# Reading a Nanobody Interface on TerB

The surface this nanobody covers on tellurite resistance protein TerB, from Planctomycetota, is mostly helical, with a short stretch of loop. It mixes nonpolar methionine and valine side chains with charged groups, notably aspartates.

Target sequence: MSLFDDVLGDSDAFSEKSFGPQEGFAGILISASACDGHTSDEEVRGVMKILGRMKLYSRLSDSNFGSMMDRLLGVLKKGGPEKLIQKSIPAIPPELRETAFVNACDIVLADGVVENDEKEFIDQMMRQLEIEGNRAKTIIKVMVYKNKG

Starting nanobody (VHH) sequence: QVQLVESGGGLVQAGGSLRLSCAVSGRTSGIKTAGWFRQAPGKEREFVATIALSDGTTLYADSVKGRFTISRDTAKNMVFLQMNSLKIEDTALYYCAVSYLSLELLLDGRPIYFYWGQGTQVTVSS

Co-folded model of the target and the binder:
Amino acid sequence: MSLFDDVLGDSDAFSEKSFGPQEGFAGILISASACDGHTSDEEVRGVMKILGRMKLYSRLSDSNFGSMMDRLLGVLKKGGPEKLIQKSIPAIPPELRETAFVNACDIVLADGVVENDEKEFIDQMMRQLEIEGNRAKTIIKVMVYKNKG
Amino acid sequence: QVQLVESGGGLVQAGGSLRLSCAVSGRTSGIKTAGWFRQAPGKEREFVATIALSDGTTLYADSVKGRFTISRDTAKNMVFLQMNSLKIEDTALYYCAVSYLSLELLLDGRPIYFYWGQGTQVTVSS
């Protein structure tokens, strides 16, 4: 009975170590690729390509980068996009919020077909990343122009 | 920094057998999955077989099931493809590949591969 303080505090808190900025940013992009309920190998490769160009990941070895991706895909498989978003949002540095939103919109709008799942995801990201409404509208319009070709 | 070198290719008559080897060297720590792919002239590269290095779980393309066997020797950092009952349509350049991703985490069960070998030619004659 006295040990249940350990169980109550630890069972809910022990599950996994918290996300840092690298996991948080990557987690949002992976969630965007899975917002319609499935993710392809091509979409995951696209996410990895985006991350590989960022300074945030420039010092990771291929092994550590692979382990990060494996961990995030594991969270996605076990808990779904909502669990991955929940863990990712708090880890996004404030200076990267717009960057995460831009890349998430690019991923969601890439095929030119925008359904309710994609619209709901973009709206959720705008709120949770605290993107100002006019700025979000501008970003979405730019991504529509980018993805017409 | 991972290097893959395939060997064991060659010319073989239909119905025959070959065993391909893939030597994996360099910073191999964290590699979880290995696979074989092939590409015939004028065609797209296609999946042949994959293996989880930790527990030996395998996945095969339908076209090779029952004829090909993927295996590994983790102590020697080797991956193998035993090819039996070879057909003319098995003629291709065969590639070994490795991944840091677990076999079971992607939707189609085939991980994204990080490193590829240069390939070894298999030619099946009538």

Numbering runs sequentially along each chain and follows no antibody scheme. All structures and binding outcomes here are computed predictions, not measurements.

At the start, the binder's CDR1 loop reaches target S63 and D70, while its CDR3 loop supplies the rest of the interface. Each variant is made from, and compared with, the baseline, meaning the best design so far.

## CDR1 and CDR3 across the helical surface

Does binding survive S29G + D108G intact?

Prediction: No, it weakens sharply. In the baseline, binder S29 forms a backbone hydrogen bond with target S63, and binder D108 sits near the like charge of target D41. The variant has no reliable placement on TerB. Two glycines may loosen the loops, but neither mutation can be blamed alone.

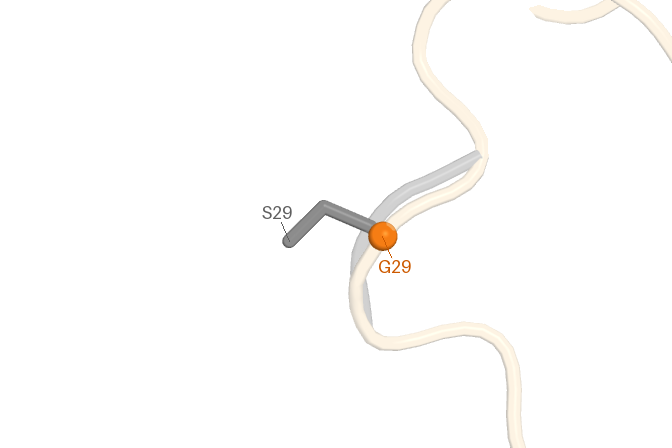
S29G is overlaid on the baseline pose, with no target residue near enough to draw; close-ups show old side chains in gray, new ones in orange and target residues in blue. Dashes in these pictures mark polar contacts in a single prediction; the description keeps to bonds found in a majority of the models.

Can you tell whether L101Y improves or worsens binding?

Prediction: It worsens it greatly. Binder L101 rests against target M69 and D70, and with tyrosine there, no dependable binding arrangement emerges. A rigid ring with a polar tip may be too bulky for the space leucine fills.

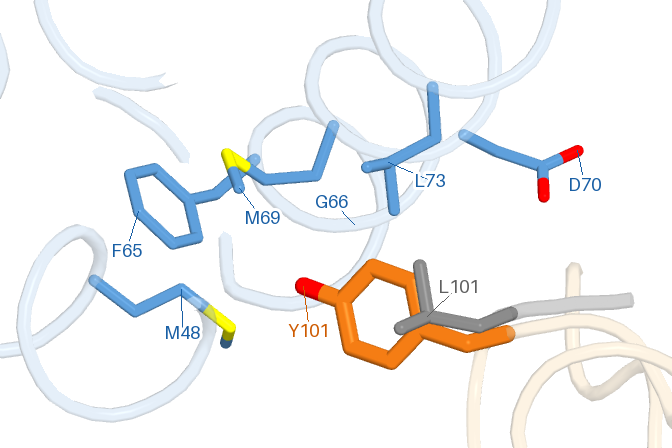
L101Y is overlaid on the baseline pose, among target M48, M69, D70 and L73.

Does S29M + Y100D impair binding?

Prediction: Yes, severely. Binder Y100 lies across target D62, S63 and G66, and binder S29 also meets S63. The variant's position is uncertain. Trading a broad ring for a negative charge near D62 is a plausible cause, though the methionine may contribute.

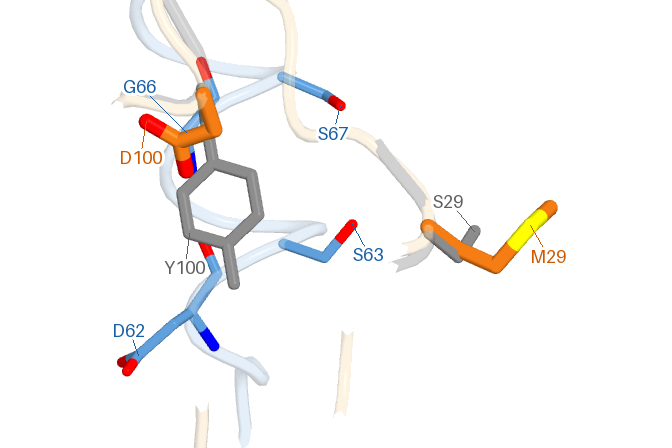
S29M + Y100D is overlaid on the baseline pose, beside target D62, S63, G66 and S67.

Does binding come through D108P intact?

Prediction: No, it weakens. Proline removes the negative charge that binder D108 holds near target D41, but makes no lasting target contact itself. Any relief from repulsion seems to be outweighed, perhaps because aspartate supports a useful loop shape.

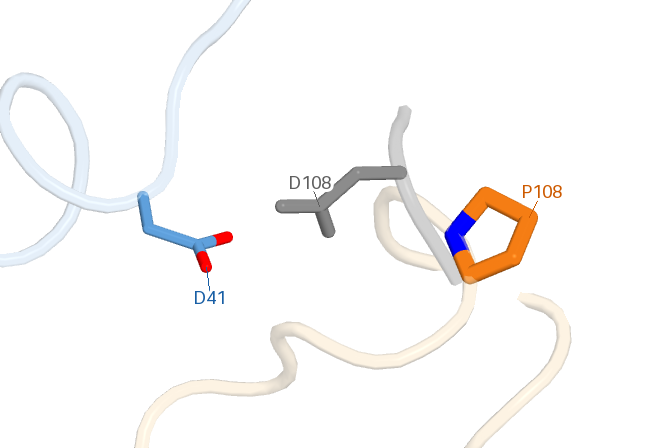
D108P is shown beside target D41.

Does L101H improve or worsen binding?

Prediction: It worsens it greatly. Where binder L101 sits against target M69 and D70, histidine yields no trustworthy complex. It is smaller than tyrosine, so the trouble may extend beyond size to the polarity or flat shape of these rings.

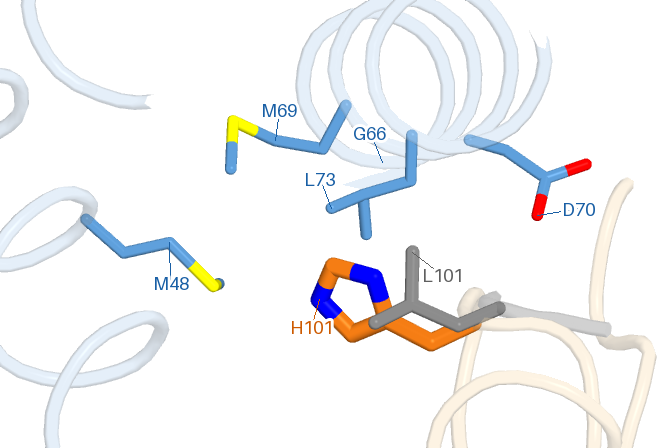
L101H is overlaid on the baseline pose, near target M69, D70 and L73.

## CDR3 around target D41 and D70

Does P111G impair binding?

Prediction: No, it improves binding greatly. Binder P111 has no persistent target contact, whereas G111 forms a backbone hydrogen bond with target D41. Binder L105 also gains contact with target K77. Glycine has the backbone NH that proline lacks, and its flexibility probably helps the loop settle around the aspartate. This variant becomes the baseline.

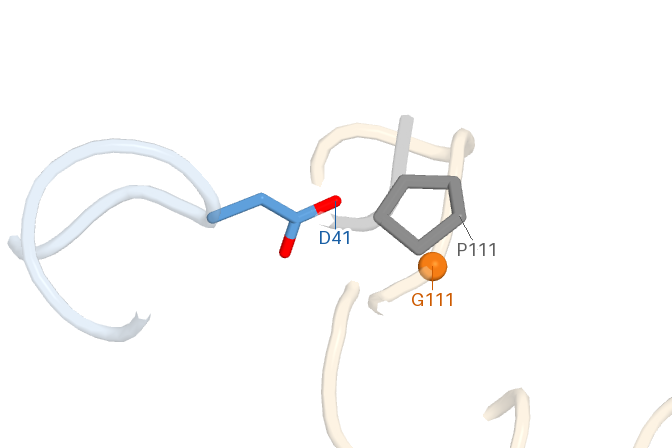
P111G is shown beside target D41.

Does binding survive S102T intact?

Prediction: No, it weakens. Binder S102 hydrogen-bonds to target D70 through both backbone and side chain. Threonine keeps only the backbone bond, and binder K32 stops packing against D70. The added methyl group may turn the hydroxyl away from its partner.

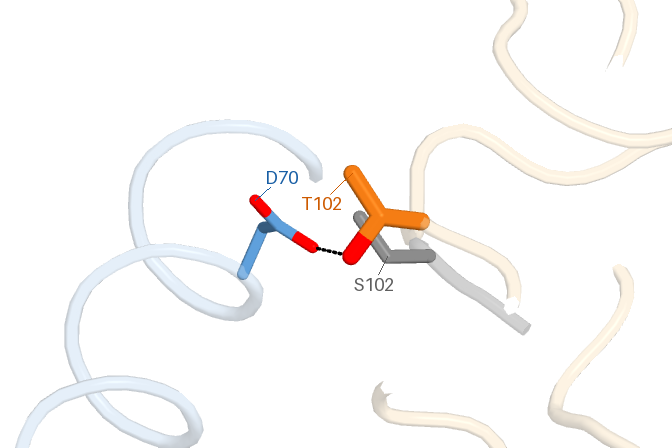
S102T appears with target D70.

Can you tell whether L101Y improves or worsens binding now that the baseline carries G111?

Prediction: It again worsens it greatly. Leucine's fit against target M69 and D70 gives way to an uncertain complex. The glycine farther along the loop apparently does nothing to accommodate tyrosine here.

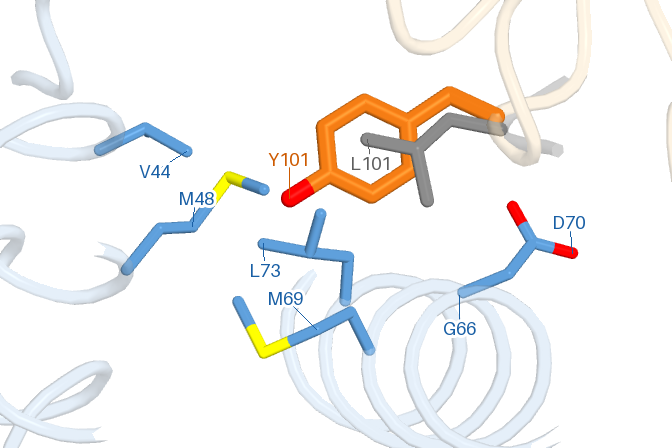
L101Y is shown among target V44, M48, M69, D70 and L73.

Does Y100L + I112L impair binding?

Prediction: Yes, severely. Binder Y100 covers target D62, S63 and G66, while binder I112 nestles against target D41, V44, R45 and M48. The variant cannot be placed with confidence. Losing the ring, moving the side-chain branch at 112, or both could be responsible.

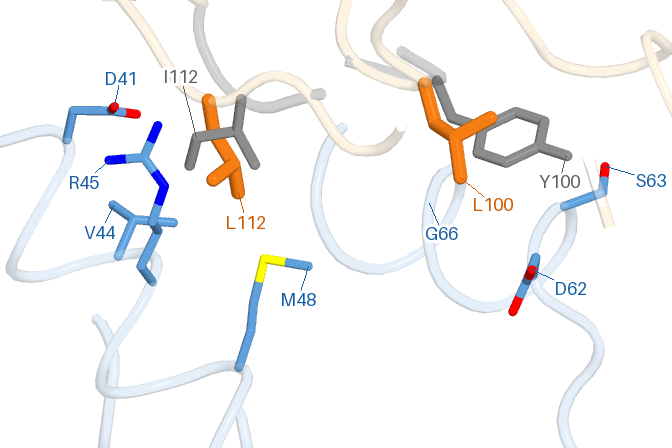
Y100L + I112L appears with target D41, V44, R45, M48, D62, S63 and G66.

Is binding still intact after G111S?

Prediction: No, it weakens. The backbone hydrogen bond from binder G111 to target D41 is replaced by one between S111 and target R45. Since both serine and proline fare worse, the loop may need a conformation that comes most easily to glycine.

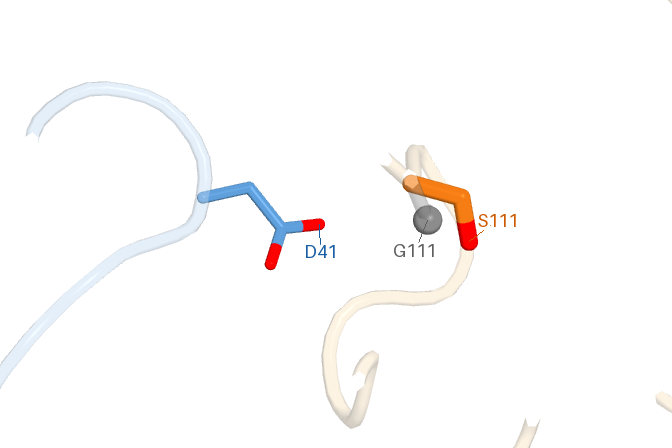
G111S is shown beside target D41.

Does S29R + L101K improve or worsen binding?

Prediction: It worsens it greatly. The baseline has binder S29 bonded to target S63 and binder L101 against target M69 and D70, but the variant finds no convincing pose. Positive charges might seem suited to a surface bearing aspartates, yet burying lysine beside methionine could be costly. The two mutations' effects cannot be separated.

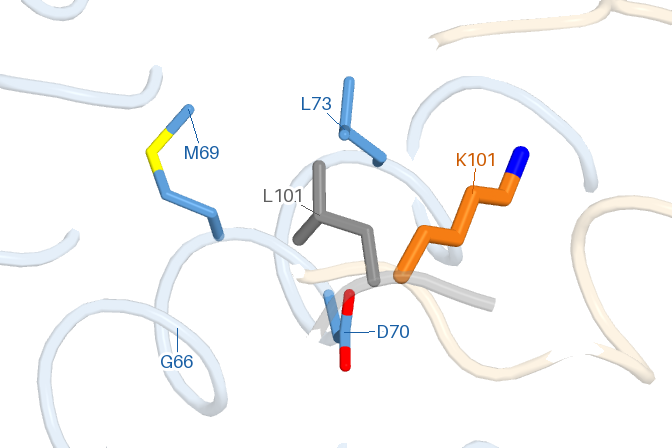
L101K is shown with target G66, M69, D70 and L73.

Does I112R impair binding?

Prediction: Yes, severely. Binder I112 touches target D41, V44, R45 and M48, and arginine leaves the docking unresolved. Although it could in principle pair with D41, its long, charged side chain probably suits neither the nonpolar V44 and M48 nor the positive R45.

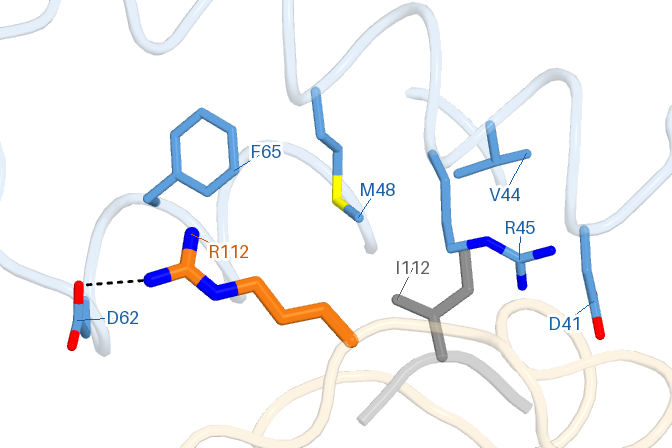
I112R is shown among target D41, V44, R45 and M48.

## Side chains along the helices and the target loop

Does binding survive L106F intact?

Prediction: Yes, it is about unchanged. Leucine and phenylalanine at binder position 106 both merely graze target D41, which probably explains why the larger ring matters so little. The baseline keeps leucine.

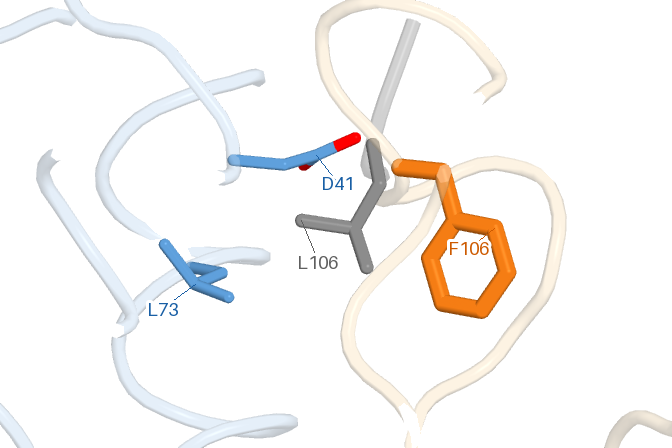
L106F appears with target D41 and L73.

Can you tell whether K32Y improves or worsens binding?

Prediction: It worsens it greatly. Binder K32, in CDR1, leans on target D70 and forms a salt bridge with it. The tyrosine variant has no well-defined binding mode, suggesting that a neutral ring cannot stand in for this charge pair.

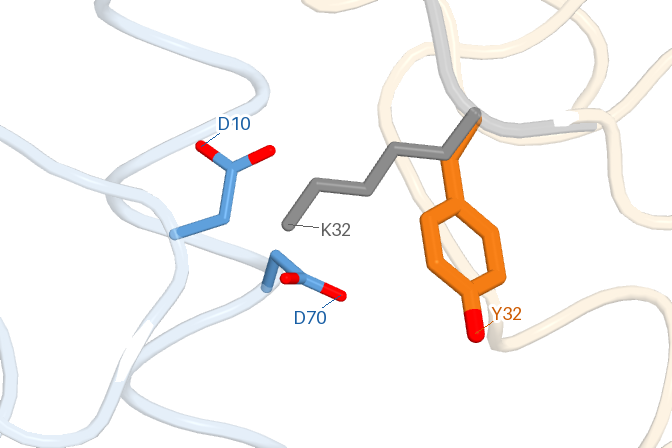
K32Y is overlaid on the baseline pose, with target D10 and D70.

Does L101T + F114Y impair binding?

Prediction: Yes, severely. Binder L101 contacts target M69 and D70, and binder F114 lies against target M48 and G66. No reliable complex emerges for the variant. Each mutation brings a hydroxyl toward a methionine, so either or both may spoil nonpolar packing.

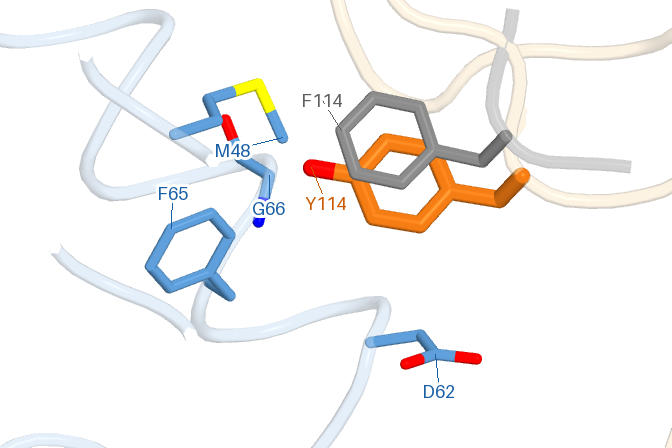
F114Y is shown with target M48, D62, F65 and G66.

Does binding come through L105F + L107Y intact?

Prediction: Yes, and it improves. Binder F105 covers target D70, L73, G74 and K77, as leucine does. Binder L107 has no stable contact in this baseline, whereas Y107 lies along target T39, S40 and D41 and forms a backbone hydrogen bond with D41.

Elsewhere, binder L101 reaches target L73, and binder E104 trades its backbone hydrogen bond with target K77 for packing and a salt bridge. The larger rings plausibly fit the surface more fully, but neither is tested alone. Both mutations join the baseline.

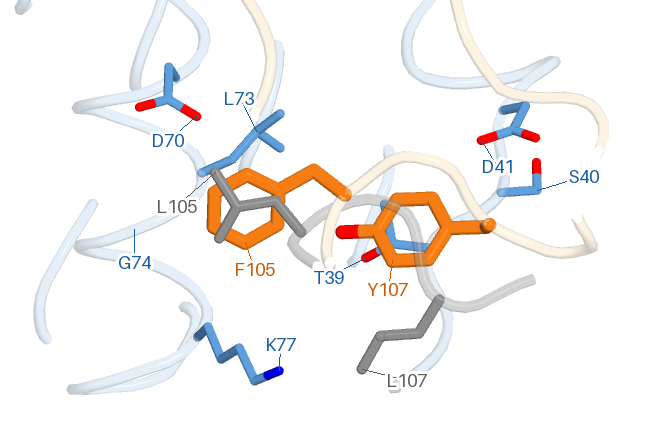
L105F + L107Y appears with target T39, S40, D41, D70, L73, G74 and K77.

Does I112V improve or worsen binding?

Prediction: It improves it. Valine keeps isoleucine's contacts with target D41, V44 and M48 but no longer touches R45. Binder Y107 now reaches target V44, and binder R110 gains a backbone hydrogen bond to target D41, although binder E104 loses its packing against target K77. A shorter side chain with the same branching may let the loop sit closer. The baseline takes on V112.

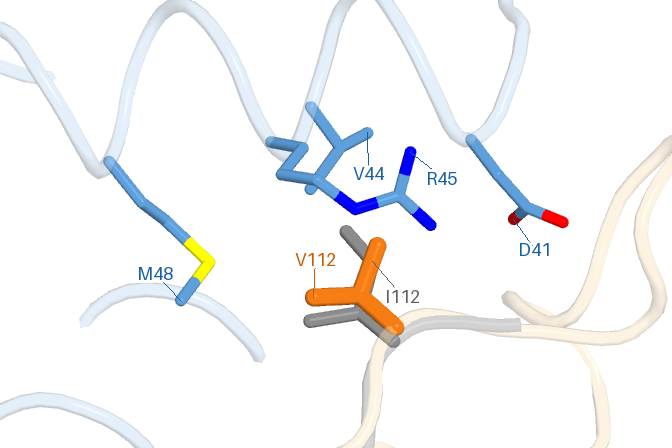
I112V is shown among target D41, V44, R45 and M48.

Does D108I impair binding?

Prediction: Yes, severely. Despite the nearby like charge, binder D108 in this baseline hydrogen-bonds to the backbone of target D41 and rests against target S40. Isoleucine only packs against D41, and binder Y107 loses its contacts with target T39 and S40 along with its backbone bond to D41. The aspartate appears to anchor this turn in a way a hydrocarbon side chain cannot.

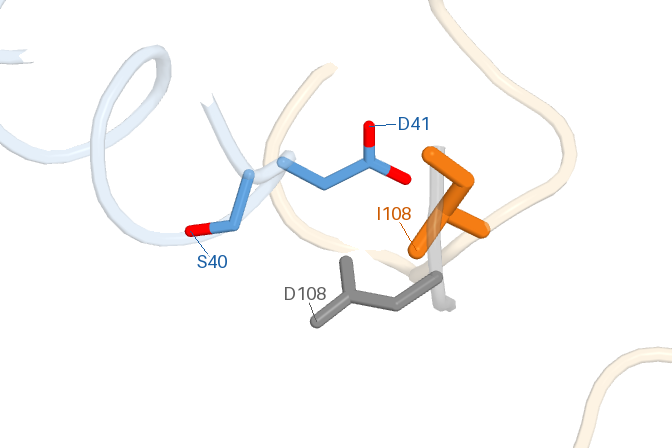
D108I is shown beside target S40 and D41.

## The interface as a whole

The best design carries L105F + L107Y + P111G + I112V, all in CDR3. It is predicted to bind far better than the starting nanobody, and its interface is modelled with confidence.

Final sequence: QVQLVESGGGLVQAGGSLRLSCAVSGRTSGIKTAGWFRQAPGKEREFVATIALSDGTTLYADSVKGRFTISRDTAKNMVFLQMNSLKIEDTALYYCAVSYLSLEFLYDGRGVYFYWGQGTQVTVSS

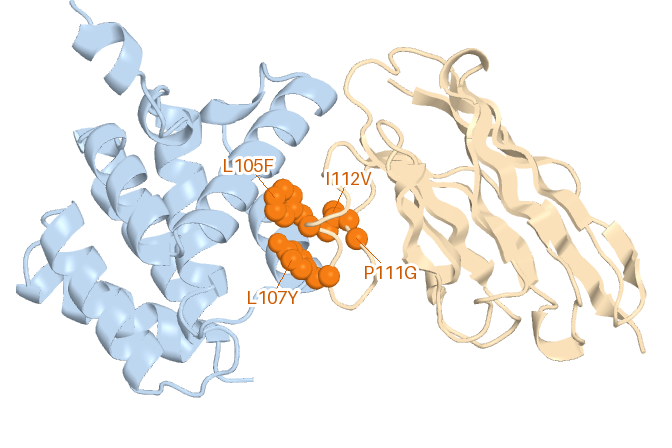
The final complex shows the target in pale blue and the binder in pale orange, with side chains that differ from the start as orange spheres.

Around target D70, the predictions favor a positive lysine at binder position 32, a small hydrogen-bonding serine at 102 and a nonpolar leucine at 101, which also meets target M69 and L73. Nearby, binder E104 pairs with target K77, though that pairing is never tested by mutation.

Around target D41, they favor a loop that offers its backbone, with hydrogen bonds from binder Y107, G109, R110 and G111. That arrangement goes with glycine at 111, aspartate at 108 and a compact, nonpolar valine at 112 against target V44 and M48. Aromatic rings at binder positions 105 and 107 are favored as a pair, while 106 accepts leucine or phenylalanine.

Binder Y100, F114 and Y115 cover the patch formed by target M48, D62, S63 and G66. Keeping these rings is the cautious choice, since the first two are changed only in double mutants and the third is untested.

The predictions argue against rings or polar groups at binder position 101, a long charged side chain at 112, and the loss of either lysine at 32 or glycine at 111. They also warn against removing binder D108 merely because it lies near another acid: its modelled hydrogen bond appears to be worth more than the repulsion costs.